Nanobody designs against large ribosomal subunit protein uL18

Target, uL18: MITKVDRNAVRKKRHARIRKKIFGTTERPRLSVFRSNKHIYAQIIDDTKSATIVSASTLDKEFGLDSTNNIEAAKKVGELVAKRALEKGIKQVVFDRGGYLYHGRVKALADAAREAGLEF

Starting nanobody, numbered sequentially along the chain: QVQLVESGGGLVQAGGTLKLSCAASGSTSNILVMAWYRQAPGKQRELVASIDSEDDTEYADSVKGRFTISKDNAENTLYLRMNSLKPEDTAVYYCKALIRRGELYYDYWGQGTQVTVSS

Structure prediction before any mutation:
């Protein structure tokens, strides 16, 4: 068989489209953002496998800033997740703003990730 | 693995109150954050409220003052008390858990519970 049959991936992708859900593939995984009052989290997810490929957050040892929930923290997390993605050969993602408006910390994270080399 | 099961949805008149529950089972000790999301027909899923392991909460502007997120660690259950419901609150409500496994963060989602607010 020349082409691997990935029935689970096809089903998940169709399901996501019906629900108007952003969906990441192995070739172009989903950059997802979550923030709480204290922390900012980023994940790059292959939705066809339900697997996180790389992550970064203000909880990481490599984060290195005193403040964890401002624009500068968001930029650092965006930079970290992008560098880790590039180290794994991931250059193209689809951005999932996680139900947040595209401004402030969410935008700063996305901008920093692009500046570090991710395309989206 | 963590499994999340939502309950408590239903049909309610505008101005009414509902309380949603999300029972978590499995490897729940690594949960960093729990949250409620909702998705109205034809719209993207949006964050409603979140609570972390230190009980710090965050709410979407559209629900502040009307909704309250809480958890019961002994029962591994997340709650959303929804007061002053509006037709605009009609959606499928989903529970999410953010879990740390080693160096990676994972999202686990429930199946959702329908909330319908009639005028």
């Amino acid at each position: 068989m020349i082409t691997k049959v990935d029935r689970n991936a096809v089903r998940k992708k169709r399901h996501a489209r019906i629900r108007k859900k952003i969906f990441g593939t192995t070739e172009r995984p989903r950059l997802s953002v979550f923030r709480s009052n204290k922390h900012i989290y980023a994940q790059i997810i292959d939705d066809t496998k339900s697997a996180t490929i790389v992550s970064a957050s203000t909880l990481d040892k490599e984060f290195g800033l005193d403040s964890t929930n401002n624009i500068e923290a968001a930029k650092k997390v965006g930079e970290l997740v992008a560098k880790r993605a590039l180290e794994k050969g991931i250059k193209q993602v689809v951005f999932d703003r996680g139900g947040y408006l595209y401004h402030g910390r969410v935008k700063a994270l996305a901008d920093a990730a692009r500046e570090a080399g991710l395309e989206f | 693995q963590v499994q999340l099961v939502e309950s408590g949805g239903g049909l309610v008149q505008a101005g009414g109150t509902l309380k949603l529950s999300c029972a978590a089972s499995g490897s729940t000790s690594n949960i960093l954050v729990m949250a409620w999301y909702r998705q109205a027909p034809g719209k993207q899923r949006e964050l409603v409220a979140s609570i972390d392991s230190e009980d710090d909460t965050e709410y979407a502007d559209s629900v502040k003052g009307r909704f309250t997120i809480s958890k019961d660690n002994a029962e591994n259950t997340l709650y959303l008390r929804m007061n002053s419901l509006k037709p605009e609150d009609t959606a499928v409500y989903y529970c999410k858990a953010l879990i740390r496994r080693g160096e990676l963060y994972y999202d686990y989602w429930g199946q959702g519970t329908q909330v319908t607010v009639s005028s």

None of these binders was made or assayed, so all structures and effects on binding are predictions.

1. Glu58Asp in CDR2 and Tyr105Trp in CDR3 made the modelled interface deteriorate sharply from the starting design. Glu58 had formed a salt bridge with target Arg35 and a hydrogen bond to the backbone of target Asn37. Tyr105 had lain against target Tyr41, Gln43, Ser55 and Ser57, with its backbone bonded to target Thr52 and Ser55. The new design had no reliable pose. Aspartate may reach too little and tryptophan may take up too much room, but the effects could not be separated.

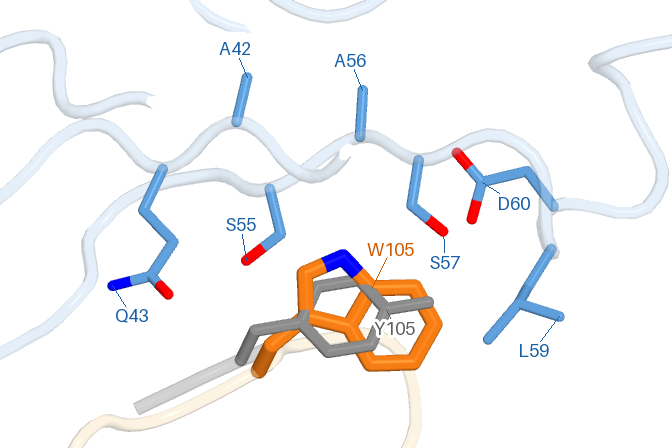
Tyr105Trp near target Gln43, Ser55, Ser57 and Asp60, with the old side chain gray, the new one orange and target residues blue. The close-ups each come from a single predicted structure, whose polar contacts are dashed; the description keeps to bonds found in a majority of the models.

2. With Asp52Ser in CDR2 and Asp107Gly in CDR3, the modelled interface deteriorated greatly, and the starting design remained the running best. Asp52 had only grazed target Lys38, while Asp107 had hydrogen bonded to target Gln43. No dependable placement emerged. Glycine has no side chain to make that bond and can loosen a loop, although the mutation at 52 could equally have been responsible.

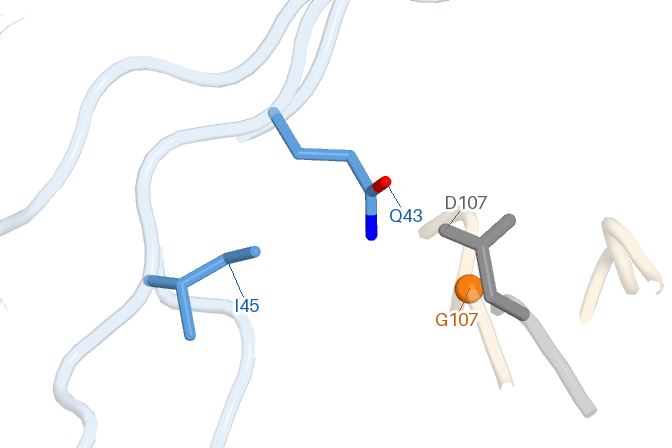
Asp107Gly beside target Gln43 and Ile45.

3. Glu103Arg and Tyr105Leu, both in CDR3, improved the modelled interface and became the running best. Glu103 had hardly met target Ser55, whereas arginine formed a salt bridge with target Glu62, though near the like charge of target Arg84. Leu105 gave up the tyrosine's bonds to target Ser57 and Asp60 but kept its packing on target Tyr41, Gln43 and Ser55. Its backbone now bonded to target Gln43 as well as Thr52 and Ser55, suggesting that a compact side chain let CDR3 settle against the target's strands. Binder Glu58 also gained contact with target Asn37. Neither mutation was tried alone.

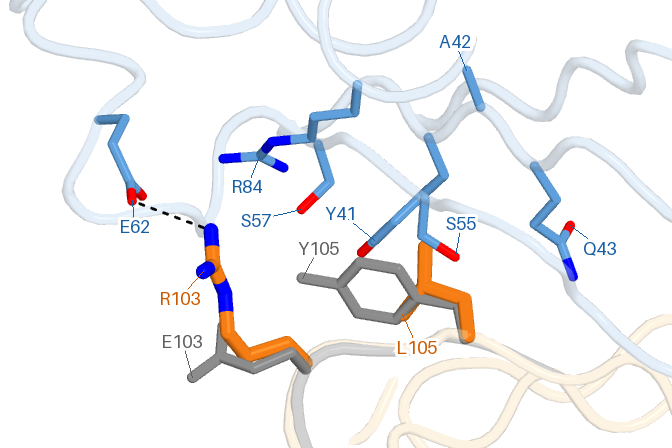
Tyr105Leu and Glu103Arg with target Tyr41, Gln43, Ser55, Glu62 and Arg84.

4. The next design combined Glu58Gln in CDR2 with Leu98Gly, Leu104Thr and Leu105Asp in CDR3, and the modelled interface deteriorated severely. Glu58 had lain against target Ser36 and Asn37. Leu98 had covered target Tyr41, Leu104 target Thr52 and Val54, and Leu105 target Tyr41, Gln43 and Ser55. The design could not be placed with confidence. Replacing these leucines probably stripped away much of the nonpolar contact, and aspartate would be costly to bury at 105.

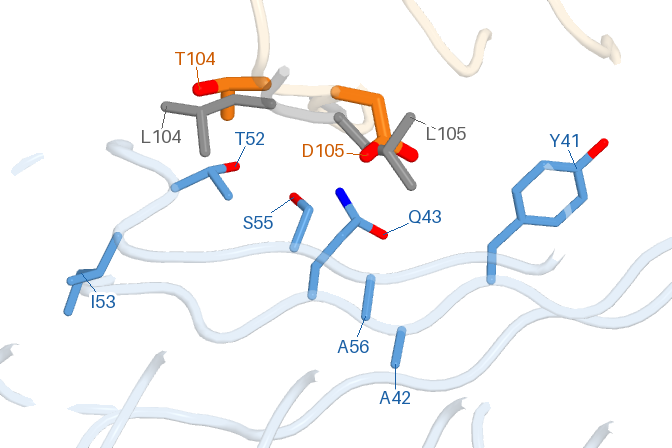
Leu105Asp and Leu104Thr superimposed on the running best, near target Tyr41, Gln43, Thr52 and Ser55.

5. Asp52Gly alone, in CDR2, caused a large deterioration of the modelled interface. No trustworthy pose remained, which the aspartate's marginal contact with target Lys38 does not explain. Since design 2 had also lost this residue, Asp52 may help shape CDR2 or supply negative charge near the lysine.

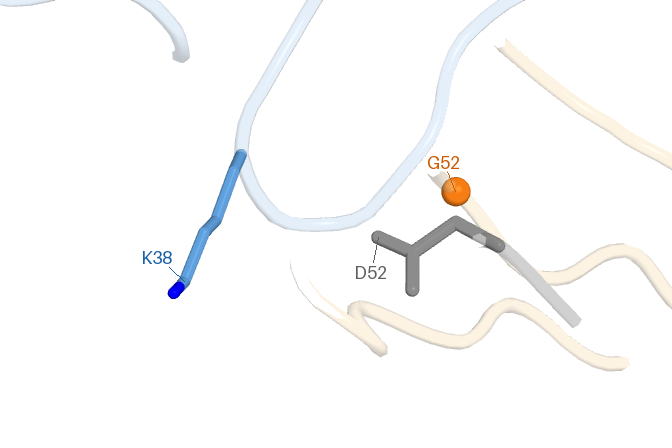
Asp52Gly near target Lys38.

6. The modelled interface deteriorated steeply with Leu104Val and Tyr106Ser in CDR3. Leu104 had rested on target Thr52 and Val54, and Tyr106 on target Thr52. Both replacements were smaller, and the pose became uncertain. The residues flanking binder Leu105 may need enough bulk to cover this target strand, though either mutation could have dominated.

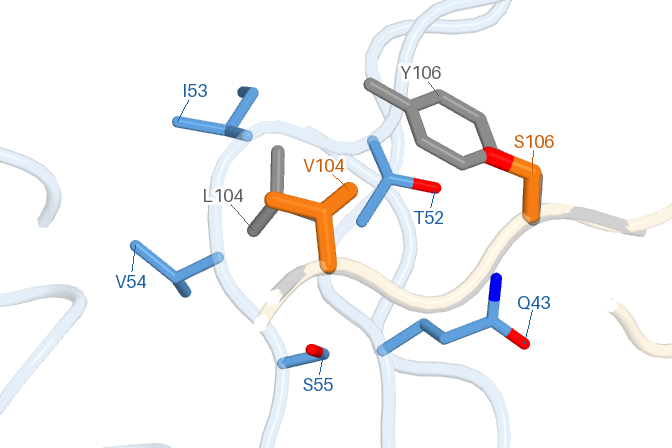
Leu104Val and Tyr106Ser by target Thr52, Ile53 and Val54.

7. Thr57Gln in CDR2 and Asp107Ser in CDR3 left the modelled interface essentially unchanged, so design 3 stayed the running best. Both old residues had been only loosely in touch with the target. Gln57 bonded through its backbone to target Asn37, and Ser107 hydrogen bonded to target Gln43. Binder Arg103 gained a backbone bond to target Ser55, while binder Glu58 lost a bond to target Asn37. The gains and the loss may have offset each other.

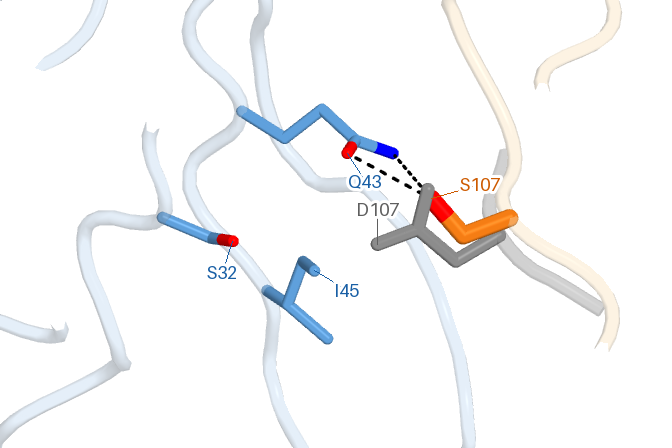
Asp107Ser with target Ser32, Gln43 and Ile45.

8. After Lys96Asp and Leu98Glu in CDR3, the modelled interface deteriorated. Lys96 had scarcely reached target Phe34, and Leu98 had packed against target Tyr41. The nanobody moved to a different pose, in which Asp96 paired with target Lys21 and Glu98 with target Arg17 and Lys21. The acids found partners on this basic target, but the salt bridges apparently did not make up for leaving the original arrangement.

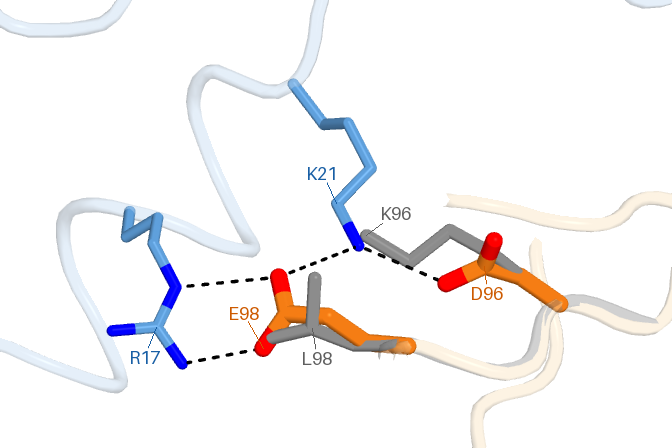
Leu98Glu and Lys96Asp with target Arg17 and Lys21, the two binders superimposed.

9. Val33Ile in CDR1 came with Tyr106Arg in CDR3, and the modelled interface deteriorated. Val33 had sat against target Phe34 and Tyr41, and Tyr106 against target Thr52. In an altered pose, Ile33 lay on target Lys20 and Arg106 merely brushed target Arg19 and Ser50. The aromatic patch may have little room for an extra carbon, or arginine may be unwelcome near the target's basic residues.

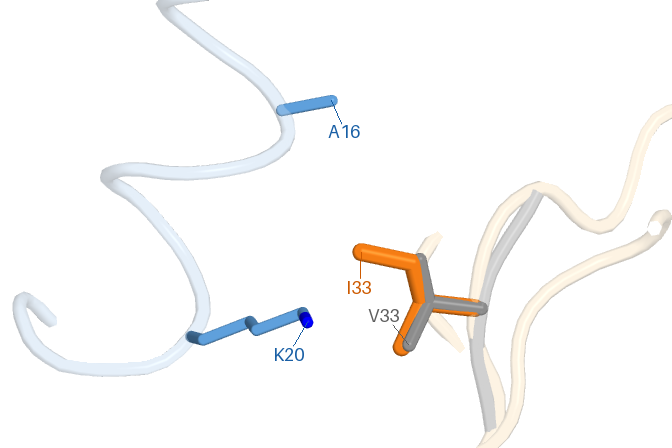
Val33Ile with target Ala16 and Lys20, the two binders superimposed.

10. Leu98His and Arg103Lys, in CDR3, brought a major deterioration of the modelled interface and left no credible pose. Leu98 had packed on target Tyr41, and Arg103 had paired with target Glu62. Lysine preserves the positive charge, so the more polar histidine at 98 is the likelier cause, although it was not isolated.

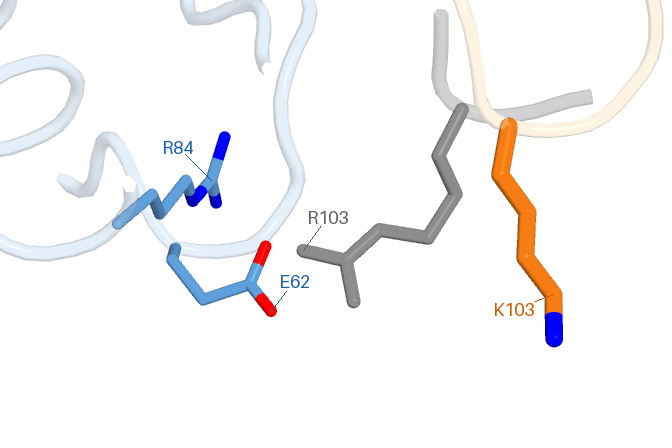
Arg103Lys superimposed on the running best, near target Glu62 and Arg84.

11. With Glu54Asp and Glu58Gln in CDR2, the modelled interface improved, giving a new running best. Asp54 kept the salt bridge to target Lys38 on a shorter side chain. Gln58 still touched target Ser36 but traded the glutamate's bonds to target Asn37 for one to the backbone of target Arg35. An amide can donate a hydrogen bond to a backbone carbonyl, which a charged carboxylate cannot, and this may have suited the site. The gain belonged to the pair, but it suggested that Glu58Gln had not been the trouble in design 4.

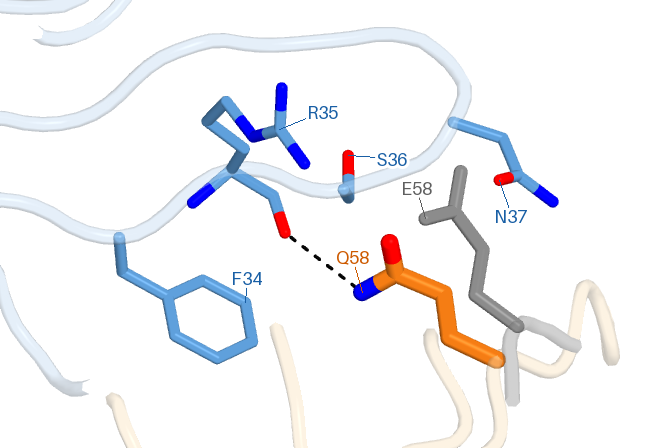
Glu58Gln beside target Phe34, Arg35, Ser36 and Asn37.

12. Gln58Asn in CDR2, together with Leu98Val, Arg103His and Leu104Asn in CDR3, made the modelled interface deteriorate drastically. No convincing placement was found. Asparagine may fall short of the target Arg35 backbone that Gln58 had reached. Valine offers target Tyr41 less surface than Leu98 had, and Asn104 is a polar substitute for the leucine on target Thr52 and Val54. Arg103 had only skimmed target Ser55 in the running best, so it had less to lose.

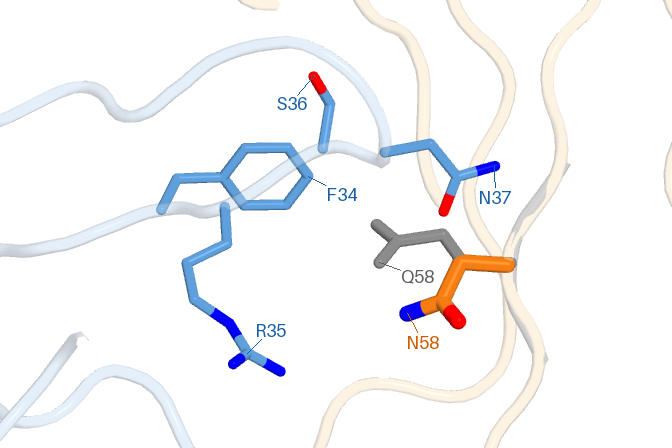
Gln58Asn superimposed on the running best, beside target Arg35, Ser36 and Asn37.

13. The modelled interface deteriorated when Gln58Glu in CDR2 was paired with Leu105Met in CDR3. Glu58 exchanged the bond to the target Arg35 backbone for a salt bridge with that residue and a bond to the target Asn37 backbone. Met105 kept the leucine's packing and extended to target Ser57, but lost the backbone bond to target Gln43. Binder Leu47 gained contact with target Tyr100, and binder Asp107 with target Gln43. These additions did not compensate, perhaps because glutamine and leucine fitted the target more closely.

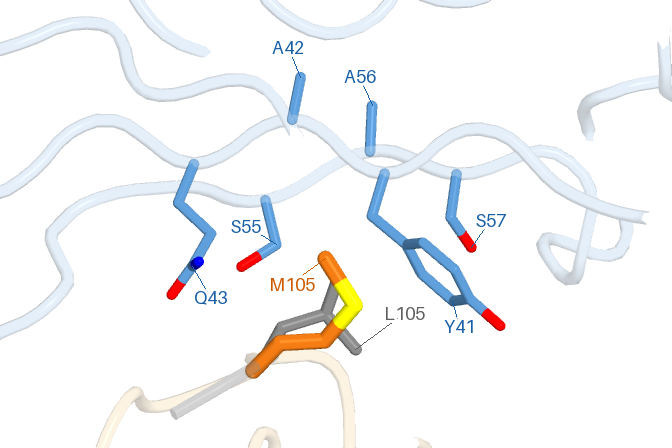
Leu105Met with target Tyr41, Gln43, Ser55 and Ser57.

14. Leu32Ile in CDR1 and Leu98Glu in CDR3 led to a heavy deterioration of the modelled interface, with the binder's position unresolved. Both leucines had packed on target Tyr41, and Leu32 also on target Leu59. As in design 8, an acid replaced a nonpolar partner of the tyrosine ring, which probably did harm. Isoleucine's different branching may have added to it.

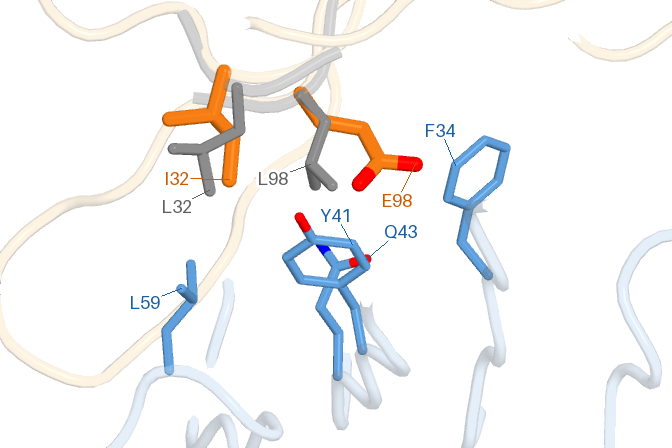
Leu32Ile and Leu98Glu superimposed on the running best, near target Phe34, Tyr41 and Leu59.

15. Tyr106Trp, a single mutation in CDR3, improved the modelled interface and was carried forward. Tyrosine had rested on target Thr52, whereas tryptophan lay on target Ala51, and binder Asp107 gained a hydrogen bond to target Gln43. The broad indole ring plausibly covered the small alanine well. A preference for aromatic bulk would also fit the results with serine and arginine here.

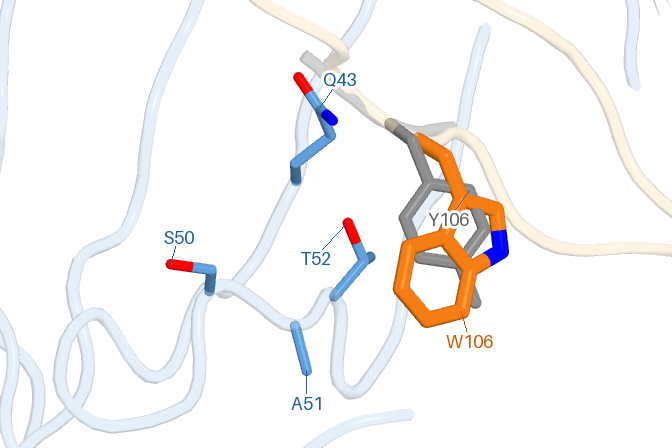
Tyr106Trp with target Gln43, Ser50, Ala51 and Thr52.

16. From the new running best, Asp56Asn in CDR2 and Arg100Thr in CDR3 made the modelled interface deteriorate substantially. Asp56 had hydrogen bonded to target Asn37 and lain against target Lys38, while Arg100 had been at the fringe of target Ser57, Leu59 and Asp60. No reliable pose survived. Removing negative charge beside the lysine may have mattered, though Arg100 could also have supported its own loop.

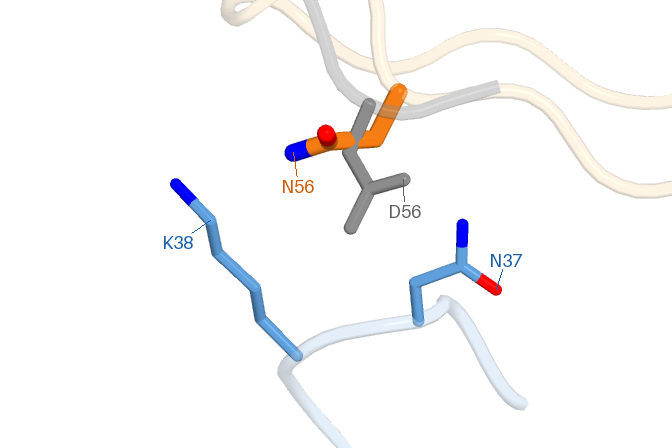
Asp56Asn beside target Asn37 and Lys38.

17. Met34Ser in CDR1, Ser53Tyr in CDR2, and Arg103Glu and Asp107Ser in CDR3 together improved the modelled interface and became the running best. Position 34 had no consistent target contact before or after. Tyr53 reached far enough to hydrogen bond to target His39, where serine had made no lasting contact. Glu103 gave up the arginine's salt bridge to target Glu62 and backbone bond to target Ser55, but removed the like charge near target Arg84. Ser107 kept the bond to target Gln43, and binder Leu32 gained packing on target Tyr41. Tyr53 was a plausible contributor, but no mutation was isolated.

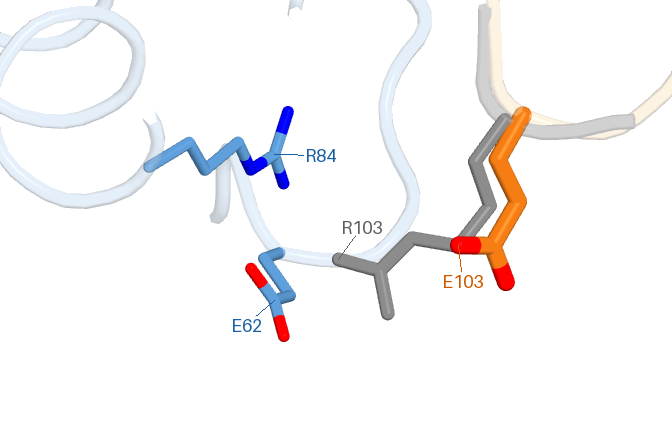
Arg103Glu near target Glu62 and Arg84.

Design 17 was the best overall, with a confidently modelled interface that had improved greatly over the start. It carried Met34Ser, Ser53Tyr, Glu54Asp, Glu58Gln, Tyr105Leu, Tyr106Trp and Asp107Ser, with position 103 back at glutamate.

Final nanobody: QVQLVESGGGLVQAGGTLKLSCAASGSTSNILVSAWYRQAPGKQRELVASIDYDDDTQYADSVKGRFTISKDNAENTLYLRMNSLKPEDTAVYYCKALIRRGELLWSYWGQGTQVTVSS

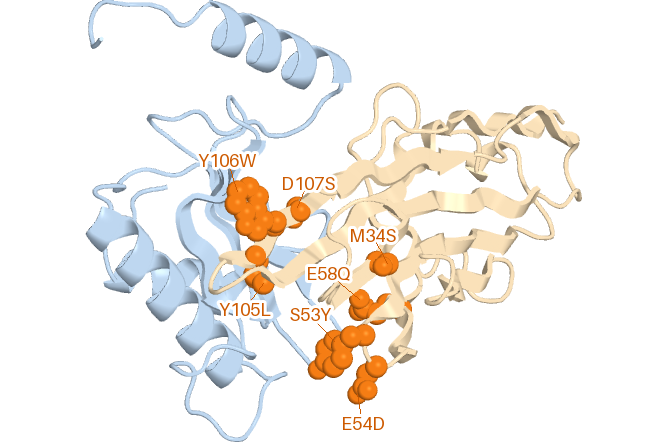
The final complex, with the target pale blue, the binder pale orange and side chains that differ from the start as orange spheres.

For this target, the predictions favor nonpolar cover over its Phe34 and Tyr41, supplied by binder Leu32, Val33, Leu47 and Leu98. Along the target's strand from Ala51 to Ser55, they favor leucines at binder 104 and 105, backbone hydrogen bonds from 105, and a large aromatic at 106. Serine or aspartate at binder 107 can bond to target Gln43, and position 103 need not form a salt bridge.

The target's stretch from Arg35 to His39 is predicted to suit a polar CDR2, with aspartates at 52, 54 and 56, tyrosine at 53 and glutamine at 58. The predictions argue against removing Asp52, shortening residue 58, shrinking the CDR3 leucines or making them polar, and trading nonpolar packing for salt bridges. Only Asp52Gly and Tyr106Trp were tried alone, so the other preferences are inferred from combined mutations and modelled contacts.